# Replacements in a nanobody against a CRAL-TRIO domain-containing protein

The target is a CRAL-TRIO domain-containing protein from Pentapetalae, a group of flowering plants; the sequence may cover only one domain.

Target sequence: MSTQISEIEQEQLLEKLEIFKIHGRDKSGRKILRIIGKFFPARFLSLDVLKKYLEEKIFPRLGRKPFSILYVHTGVQRSENFPGISALRAIYDAIPVNVRDNLQEVYFLHPGLQSRLFLATCGRFLFSGGLYGKLRYISRVDYLWEHVRRNEIEMPEFVYDHDDDLEYRPMMDYGQESDHAGAAVDSPVSSFSMRCIS

The binder is a nanobody (VHH) of 117 residues. Both chains are numbered sequentially, without an antibody numbering scheme.

Starting design: EVQLVESGGGLVQTGGSLRLSCTASGSISNFLLIGWYRQVPGTQYELVAGILRGGIPVYEDSVKGRFTISRDNAKNTLYLQMNSLKPEDTGMYYCAGNSLTYVGPSWGQGTQVTVSS

Predicted complex (target, then binder):
């Protein structure tokens, strides 16, 4: 990739940032894989390093029992944290079938309108195995506790700060914000449709 | 929220040097990536040079060997030493970063770099 950091440096980033962490349980008693999108250094990770890391460090610890994902989308910047549609598809397809079959729920915390529209349109066709039907959108952390055992999950402070910001400007959570200054102002549906083809 | 303020831009001849500074209102060690972005004409912003979590410097290919990024954690300041400047380096340079502690990205207002032939 154009970033040219070593495979060892990439592995150290993945571990140090705790982007993928298995801890806590949902209300049904399932293990939770917590994924923090804002920490994902997409520009600096090769697909092969990420796949190897998941296969060696994450998937074995999930065991053979049903599990759930808590995906924290809070503060995700497309230019920094999004690996691209082709890369997401390749990562998903590389997940062993037995692991994918054990996935029961995906708690999607702080989804924007763009991510909701992407998953409702292109995501249904890009990710097999009924992933869309397993999604539970959670707009506020307080609603998360209806599904996840509160005392068992560590959350970065910025996640709670985002909820405070929502109390001030609640409509901003529906994906009308851009990732950075000068971002495209196309409608979310049009932008998602164009990017699915790529 | 961390505020970022750039300085050090200006007009310089081809082959000249400039040193950009970016001062943060909080700790610059609390970023996944903090660095310098420039707007390439007809394109989006691109990362010129940055420092990743753990102190790892990264550079765009066209500036390797000419630009050096560094930081002073005690002063919460990020530096970009720009040597052997070319007219293609002309642009608005923004200090920006992806904070590990705050929700939104941090962007400065930019500092103009103009390289005359």
């Amino acid at each position: 990739m154009s970033t040219q950091i070593s495979e060892i440096e990439q592995e150290q980033l993945l571990e140090k940032l705790e982007i993928f962490k298995i801890h806590g349980r949902d209300k049904s008693g399932r293990k939770i894989l917590r994924i923090i999108g804002k920490f994902f250094p997409a520009r600096f990770l090769s697909l092969d390093v990420l796949k190897k890391y998941l296969e060696e460090k994450i998937f074995p610890r999930l065991g053979r029992k049903p599990f759930s994902i808590l995906y924290v989308h809070t503060g995700v910047q497309r230019s920094e944290n999004f690996p691209g549609i082709s890369a997401l598809r390749a990562i998903y397809d590389a997940i062993p079938v037995n692991v994918r079959d054990n996935l029961q729920e995906v708690y999607f915390l702080h989804p924007g309108l763009q991510s909701r529209l992407f998953l409702a349109t292109c995501g249904r066709f890009l990710f097999s195995g009924g992933l869309y039907g397993k999604l539970r959108y959670i707009s506020r952390v307080d609603y998360l506790w209806e599904h996840v055992r509160r005392n068992e999950i560590e959350m970065p402070e910025f996640v709670y700060d985002h909820d405070d910001d929502l109390e001030y400007r609640p409509m901003m959570d529906y994906g009308q914000e851009s990732d950075h200054a000068g971002a495209a102002v196309d409608s979310p549906v049009s932008s998602f449709s164009m990017r699915c083809i790529s | 929220e961390v505020q970022l303020v750039e300085s050090g831009g200006g007009l310089v001849q081809t082959g000249g040097s400039l040193r950009l500074s970016c001062t943060a209102s909080g700790s610059i060690s609390n970023f996944l990536l903090i660095g310098w972005y420039r707007q390439v004409p007809g394109t989006q912003y691109e990362l010129v040079a940055g420092i990743l979590r753990g102190g790892i410097p990264v550079y765009e290919d066209s500036v390797k060997g000419r630009f050096t990024i560094s930081r002073d954690n005690a002063k919460n300041t990020l530096y970009l030493q720009m040597n052997s400047l070319k007219p293609e380096d002309t642009g608005m340079y923004y200090c920006a970063g992806n904070s590990l502690t705050y929700v939104g990205p941090s962007w400065g207002q930019g500092t103009q770099v103009t390289v005359s032939s």

The target site spans helices and loops. It includes the hydrophobic residues I5, L17, F39, P41, F44 and F158, alongside polar and charged ones such as E9, K16, K38, Q77 and E80. The binder meets it with all three CDR loops and with framework residue Y37, which hydrogen-bonds to target E80.

Every structure and binding effect here is a prediction rather than a measurement, and may be mistaken. Each step makes one replacement in the working design, the best so far, and is compared with it.

## Step 1: N98D

N98D, in CDR3, is flagged for a predicted loss of affinity. The asparagine hydrogen-bonds to target K38. Aspartate forms a salt bridge there instead, but also brings negative charge near target E80. Binder Y102 and V103 lose their backbone hydrogen bonds to K38, and binder L32 loses target F39. Repulsion and these lost contacts probably outweigh the salt bridge, and N98 stays.

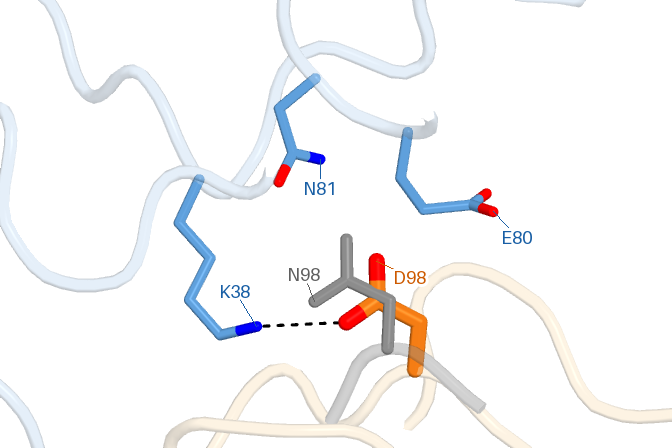
N98D beside target K38, E80 and N81, with the old side chain gray, the new one orange and target residues blue. Dashes in these pictures mark polar contacts in a single prediction; the text goes by what most predictions agree on, which may be fewer bonds.

## Step 2: L52V

The L52V variant is predicted to bind about as well as the working design. In CDR2, leucine rests against target I5 and F44; the shorter valine keeps only F44. Binder L32 loses target L17, while binder L47 and V58 gain target R43 and Q4, respectively. These shifts may offset one another. L52 is retained.

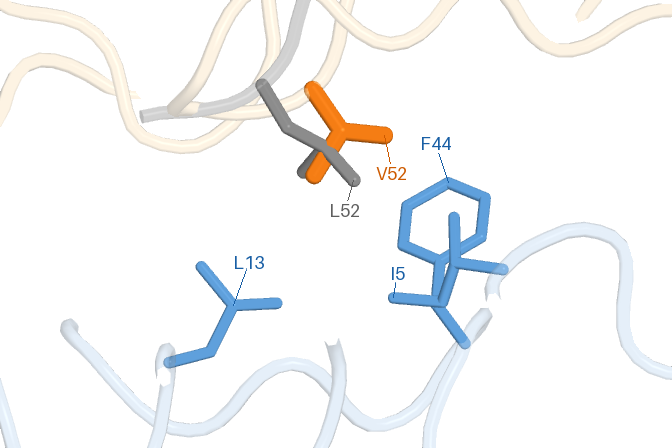
L52V with target I5, L13 and F44.

## Step 3: G54S

G54S is predicted to leave the nanobody a poorer binder. This CDR2 glycine only grazes target K16, and the serine variant cannot be placed reliably on the target. Glycine may permit a loop shape that serine disfavors, though the contacts do not establish this. G54 remains.

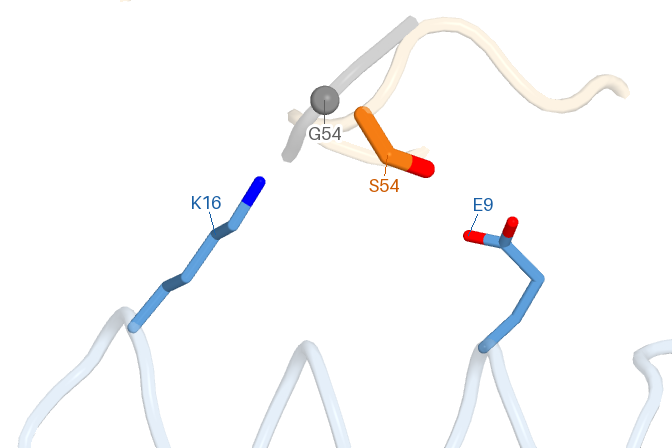
G54S near target E9 and K16.

## Step 4: V103E

With V103E, predicted affinity increases. The CDR3 valine makes a backbone hydrogen bond to target K38 and lies against target F158. Glutamate keeps both contacts, extends to target T74, G75 and H162, and hydrogen-bonds to the histidine. Its longer reach and polar tip apparently outweigh the nearby like charge of target D165. E103 enters the working design.

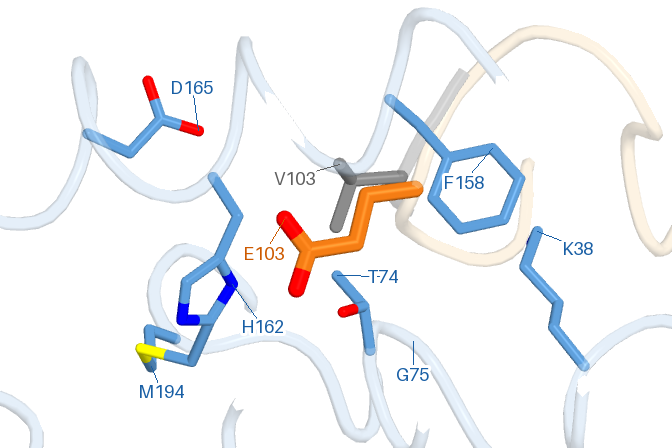
V103E among target K38, T74, G75, F158, H162 and D165.

## Step 5: L100I

L100I is predicted to be strongly unfavorable for binding. This CDR3 leucine spans target L17 and F39, whereas isoleucine meets only F39. Binder L32 also loses target P41, and binder E103 loses target F158. The two side chains are isomers, so shape is the likely cause: isoleucine branches closer to the backbone. L100 stays.

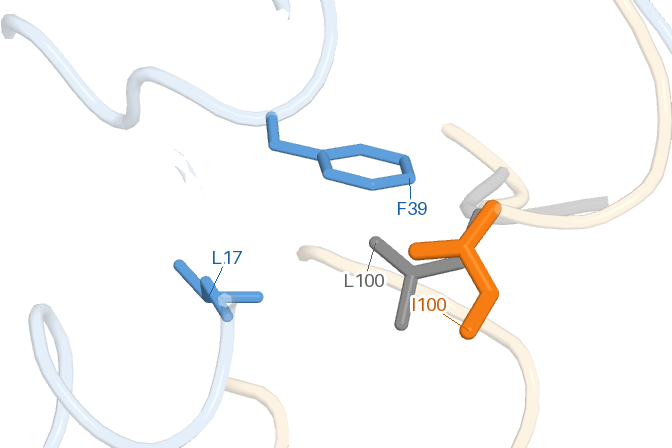
L100I with target L17 and F39.

## Step 6: L52W

Predicted engagement of the target wanes sharply with L52W. In the current model, leucine sits among target I5, L13 and F44; tryptophan yields no dependable placement of the binder. Since the smaller valine is tolerated, the large ring probably exceeds the available space. Leucine is kept.

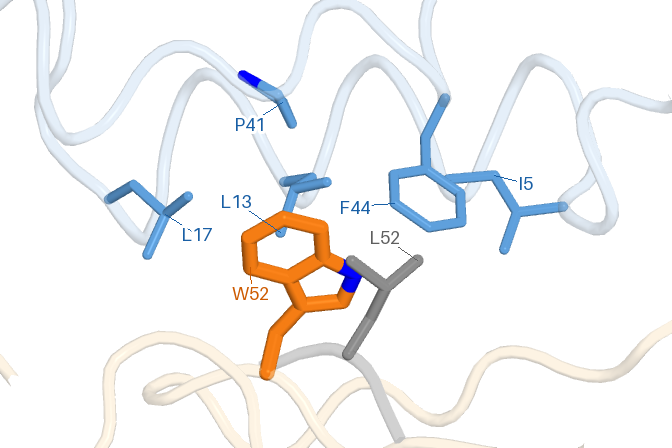
L52W amid target I5, L13, L17, P41 and F44.

## Step 7: E103P

E103P is flagged for a predicted drop in affinity. Glutamate's hydrogen bonds to target K38 and H162 disappear, and proline merely brushes target K38, F158 and D165. Proline has neither a backbone NH nor a long polar side chain, which plausibly explains why it cannot substitute. E103 remains.

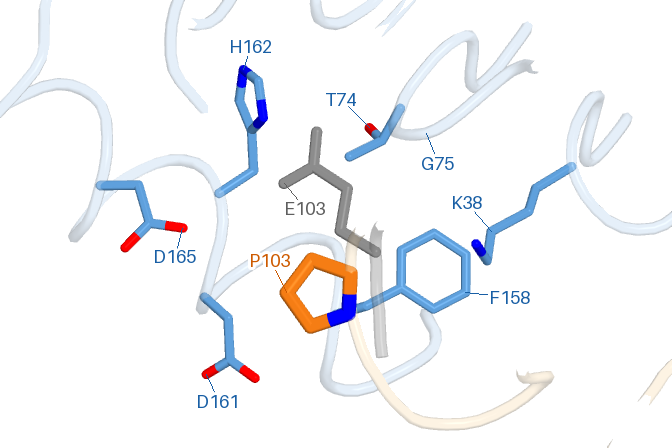
E103P with target K38, T74, G75, F158, H162 and D165.

## Step 8: N98R

The N98R variant is expected to bind far worse. Asparagine now hydrogen-bonds to both the backbone and side chain of target K38, while the arginine variant has no trustworthy bound structure. Arginine is long and shares the lysine's charge. Together with the aspartate result, this suggests a preference for a neutral side chain, and N98 is retained.

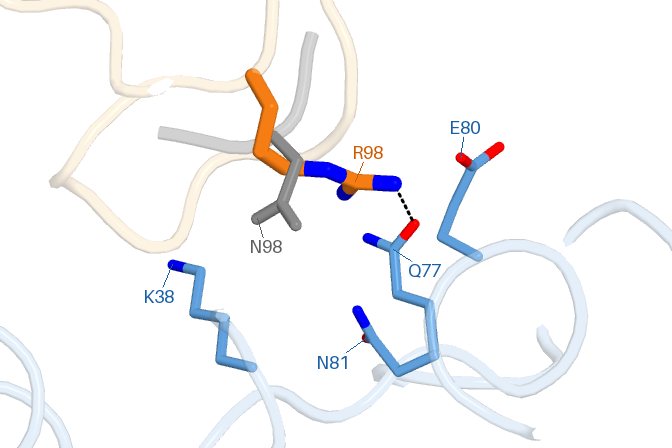
N98R near target K38, Q77, E80 and N81.

## Step 9: I56L

I56L is predicted to make the nanobody a much poorer binder. The CDR2 isoleucine lies against target I5 and E9, but with leucine the binder's position becomes uncertain. The contacts do not explain so large an effect from so modest a change. I56 stays.

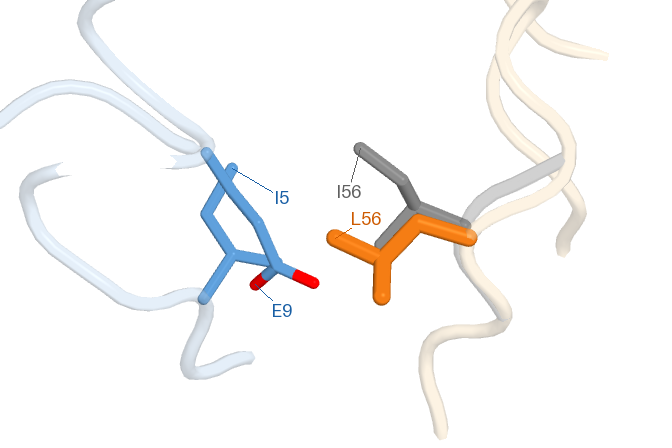
I56L, laid onto the earlier design's pose, with target I5 and E9.

## Step 10: V58T

As a result of V58T, predicted affinity falls steeply. The CDR2 valine rests on target F44, and the threonine variant gives no reliable complex. Threonine has nearly the same shape but trades a methyl for a hydroxyl, suggesting that this spot favors a nonpolar group. V58 is kept.

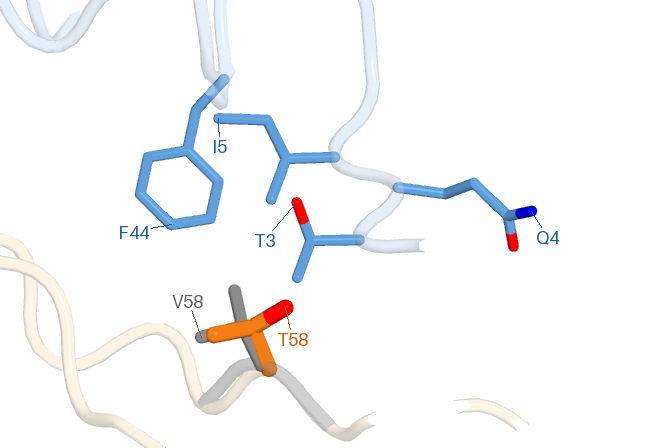
V58T, laid onto the earlier design's pose, with target T3, Q4, I5 and F44.

## Step 11: T101I

T101I is predicted to be favorable for binding. The CDR3 threonine makes only glancing contact with target E157 and F158, and isoleucine just skims F158. The residue becomes more hydrophobic, but the contacts do not account for the gain. I101 joins E103 in the working design.

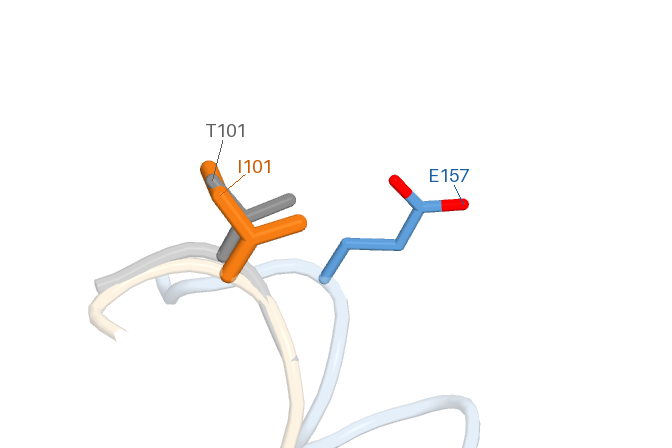
T101I near target E157.

## Step 12: N98Y

With N98Y, modelled engagement of the target weakens greatly. Asparagine hydrogen-bonds to the backbone and side chain of target K38; with tyrosine, no convincing bound arrangement emerges. Tyrosine is uncharged, so neutrality alone seems insufficient. All the replacements here are consistent with a need for a small, neutral hydrogen-bonding group. N98 remains.

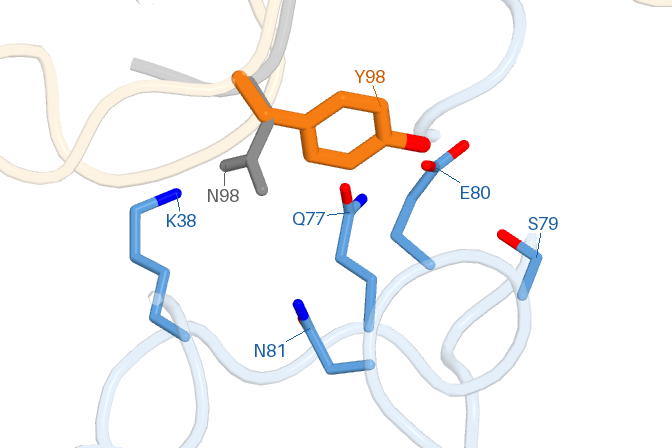
N98Y, laid onto the earlier design's pose, with target K38, Q77, S79, E80 and N81.

## Step 13: R53Y

R53Y is flagged for a predicted gain in affinity. The CDR2 arginine lies against target K16 and L17, placing two positive charges close together. Tyrosine keeps the L17 contact without the charge. Relief of repulsion is the likely benefit, even though binder L32 loses its own contact with L17. Y53 is carried forward.

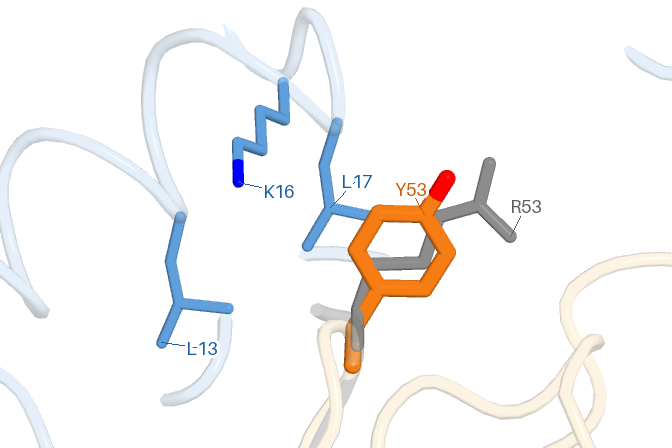
R53Y with target L13, K16 and L17.

## Step 14: P105S

The P105S variant is predicted to bind much as before. The CDR3 proline leans on target Q77, and serine hydrogen-bonds to it instead. Binder G104 gains a backbone hydrogen bond to target K38, while binder N98 loses its bond to that residue's backbone. The exchanges appear to balance, and P105 stays.

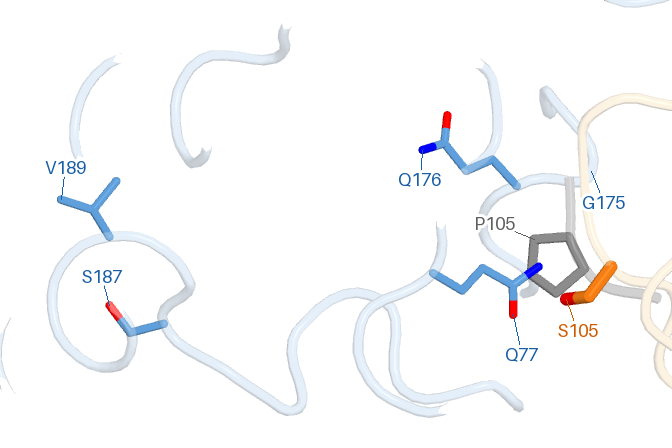
P105S near target Q77, G175 and Q176.

## Step 15: V58K

V58K is predicted to leave a far poorer binder. Like valine, lysine contacts target F44, and it adds a hydrogen bond to the backbone of target T3. Binder Y53 gains target K16, but binder N98 loses its bond to the backbone of target K38. As with threonine, polarity beside F44 may be the cost, and the new bond does not repay it. Valine is retained.

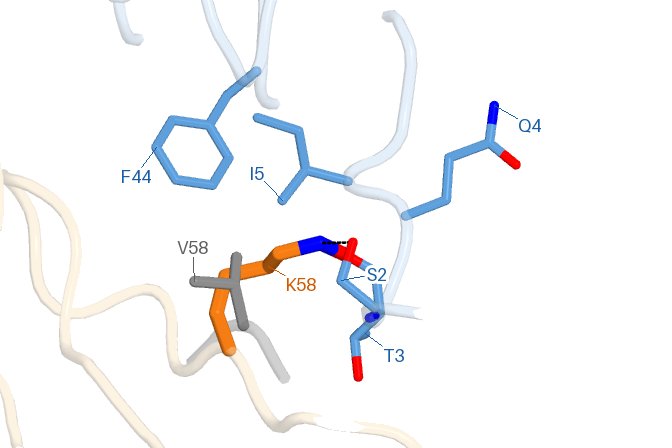
V58K with target T3, Q4, I5 and F44.

## Step 16: I56K

After I56K, predicted affinity holds roughly steady. Isoleucine now contacts only target E9; lysine lies along target I5 and E9 and forms a salt bridge with the glutamate. An exposed salt bridge often gains little because both charges must shed water. Why lysine is tolerated when leucine is not remains unclear. I56 is kept.

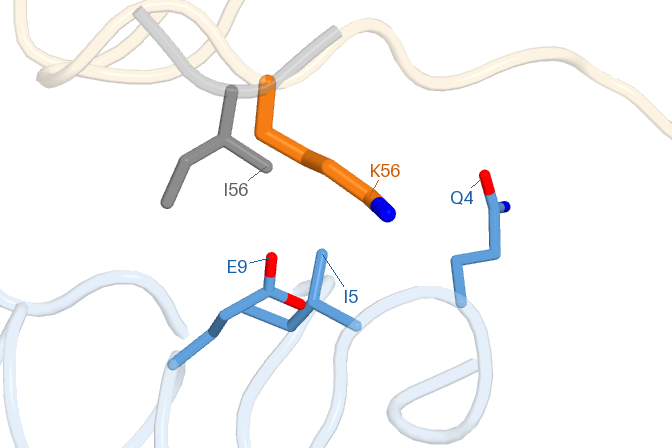
I56K with target Q4, I5 and E9.

## Step 17: L100G

L100G is predicted to be highly unfavorable for binding. Glycine removes the side chain that bridges target L17 and F39, and the binder can no longer be positioned with confidence. Taken with isoleucine, this suggests that both the bulk and the shape of leucine matter. L100 remains.

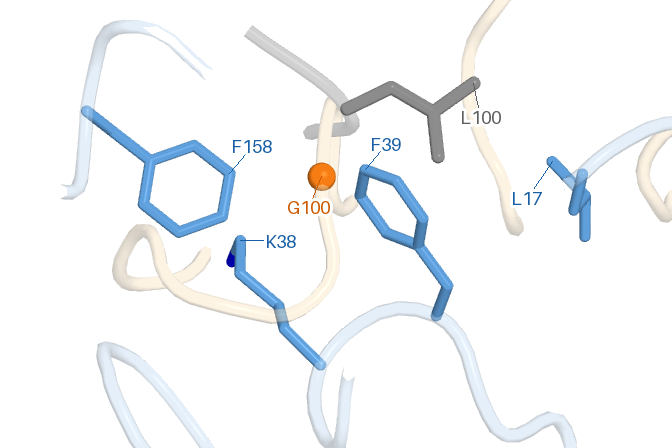
L100G, laid onto the earlier design's pose, with target L17, K38, F39 and F158.

## Step 18: Y59Q

Predicted engagement of the target persists essentially unchanged with Y59Q. Neither tyrosine nor glutamine makes a lasting target contact from this CDR2 position, which probably explains the indifference. Y59 stays.

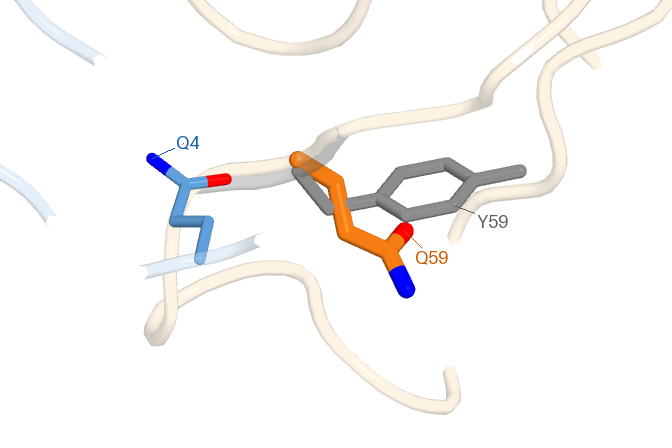
Y59Q with target Q4.

## The resulting design

The best design carries V103E, T101I and R53Y. It is predicted to bind far better than the starting design, and its interface is modelled with confidence.

Final design: EVQLVESGGGLVQTGGSLRLSCTASGSISNFLLIGWYRQVPGTQYELVAGILYGGIPVYEDSVKGRFTISRDNAKNTLYLQMNSLKPEDTGMYYCAGNSLIYEGPSWGQGTQVTVSS

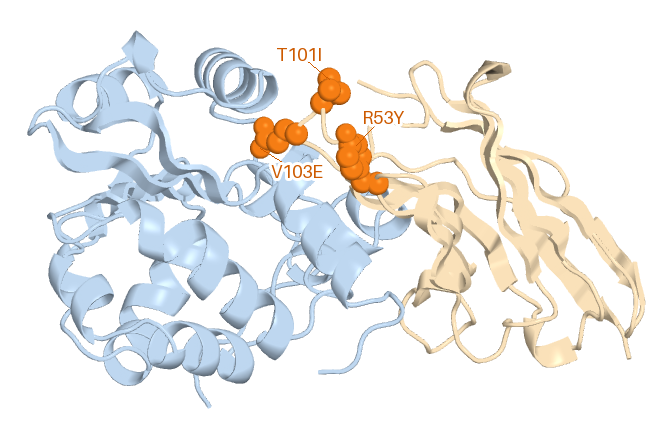
The whole final complex, with the target pale blue, the binder pale orange and the side chains that differ from the start as orange spheres.

## What this target wants from a binder

The predictions favor a CDR3 anchored to target K38 through the small, neutral amide of N98 and the backbones of S99, Y102 and E103. They favor leucine at binder position 100 to span target L17 and F39, and glutamate at 103 to reach target H162. Isoleucine is preferred to threonine at 101, for reasons the contacts leave open.

Around target F44, the models favor nonpolar side chains of moderate size: leucine or valine at binder position 52 and valine at 58. Binder L32, L33 and Y37 also contact the target but are untested. Near target K16, neutral tyrosine at binder position 53 outperforms arginine, and glycine is preferred to serine at 54. Binder positions 56, 59 and 105 accept lysine, glutamine and serine, respectively, without predicted gain.

The replacements to avoid, according to the predictions, are charge or bulk at 98, tryptophan at 52, polar groups at 58, leucine at 56, isoleucine or glycine at 100, and proline at 103. A new salt bridge or hydrogen bond is not enough by itself; its value depends on the neighboring charges and on which existing contacts survive.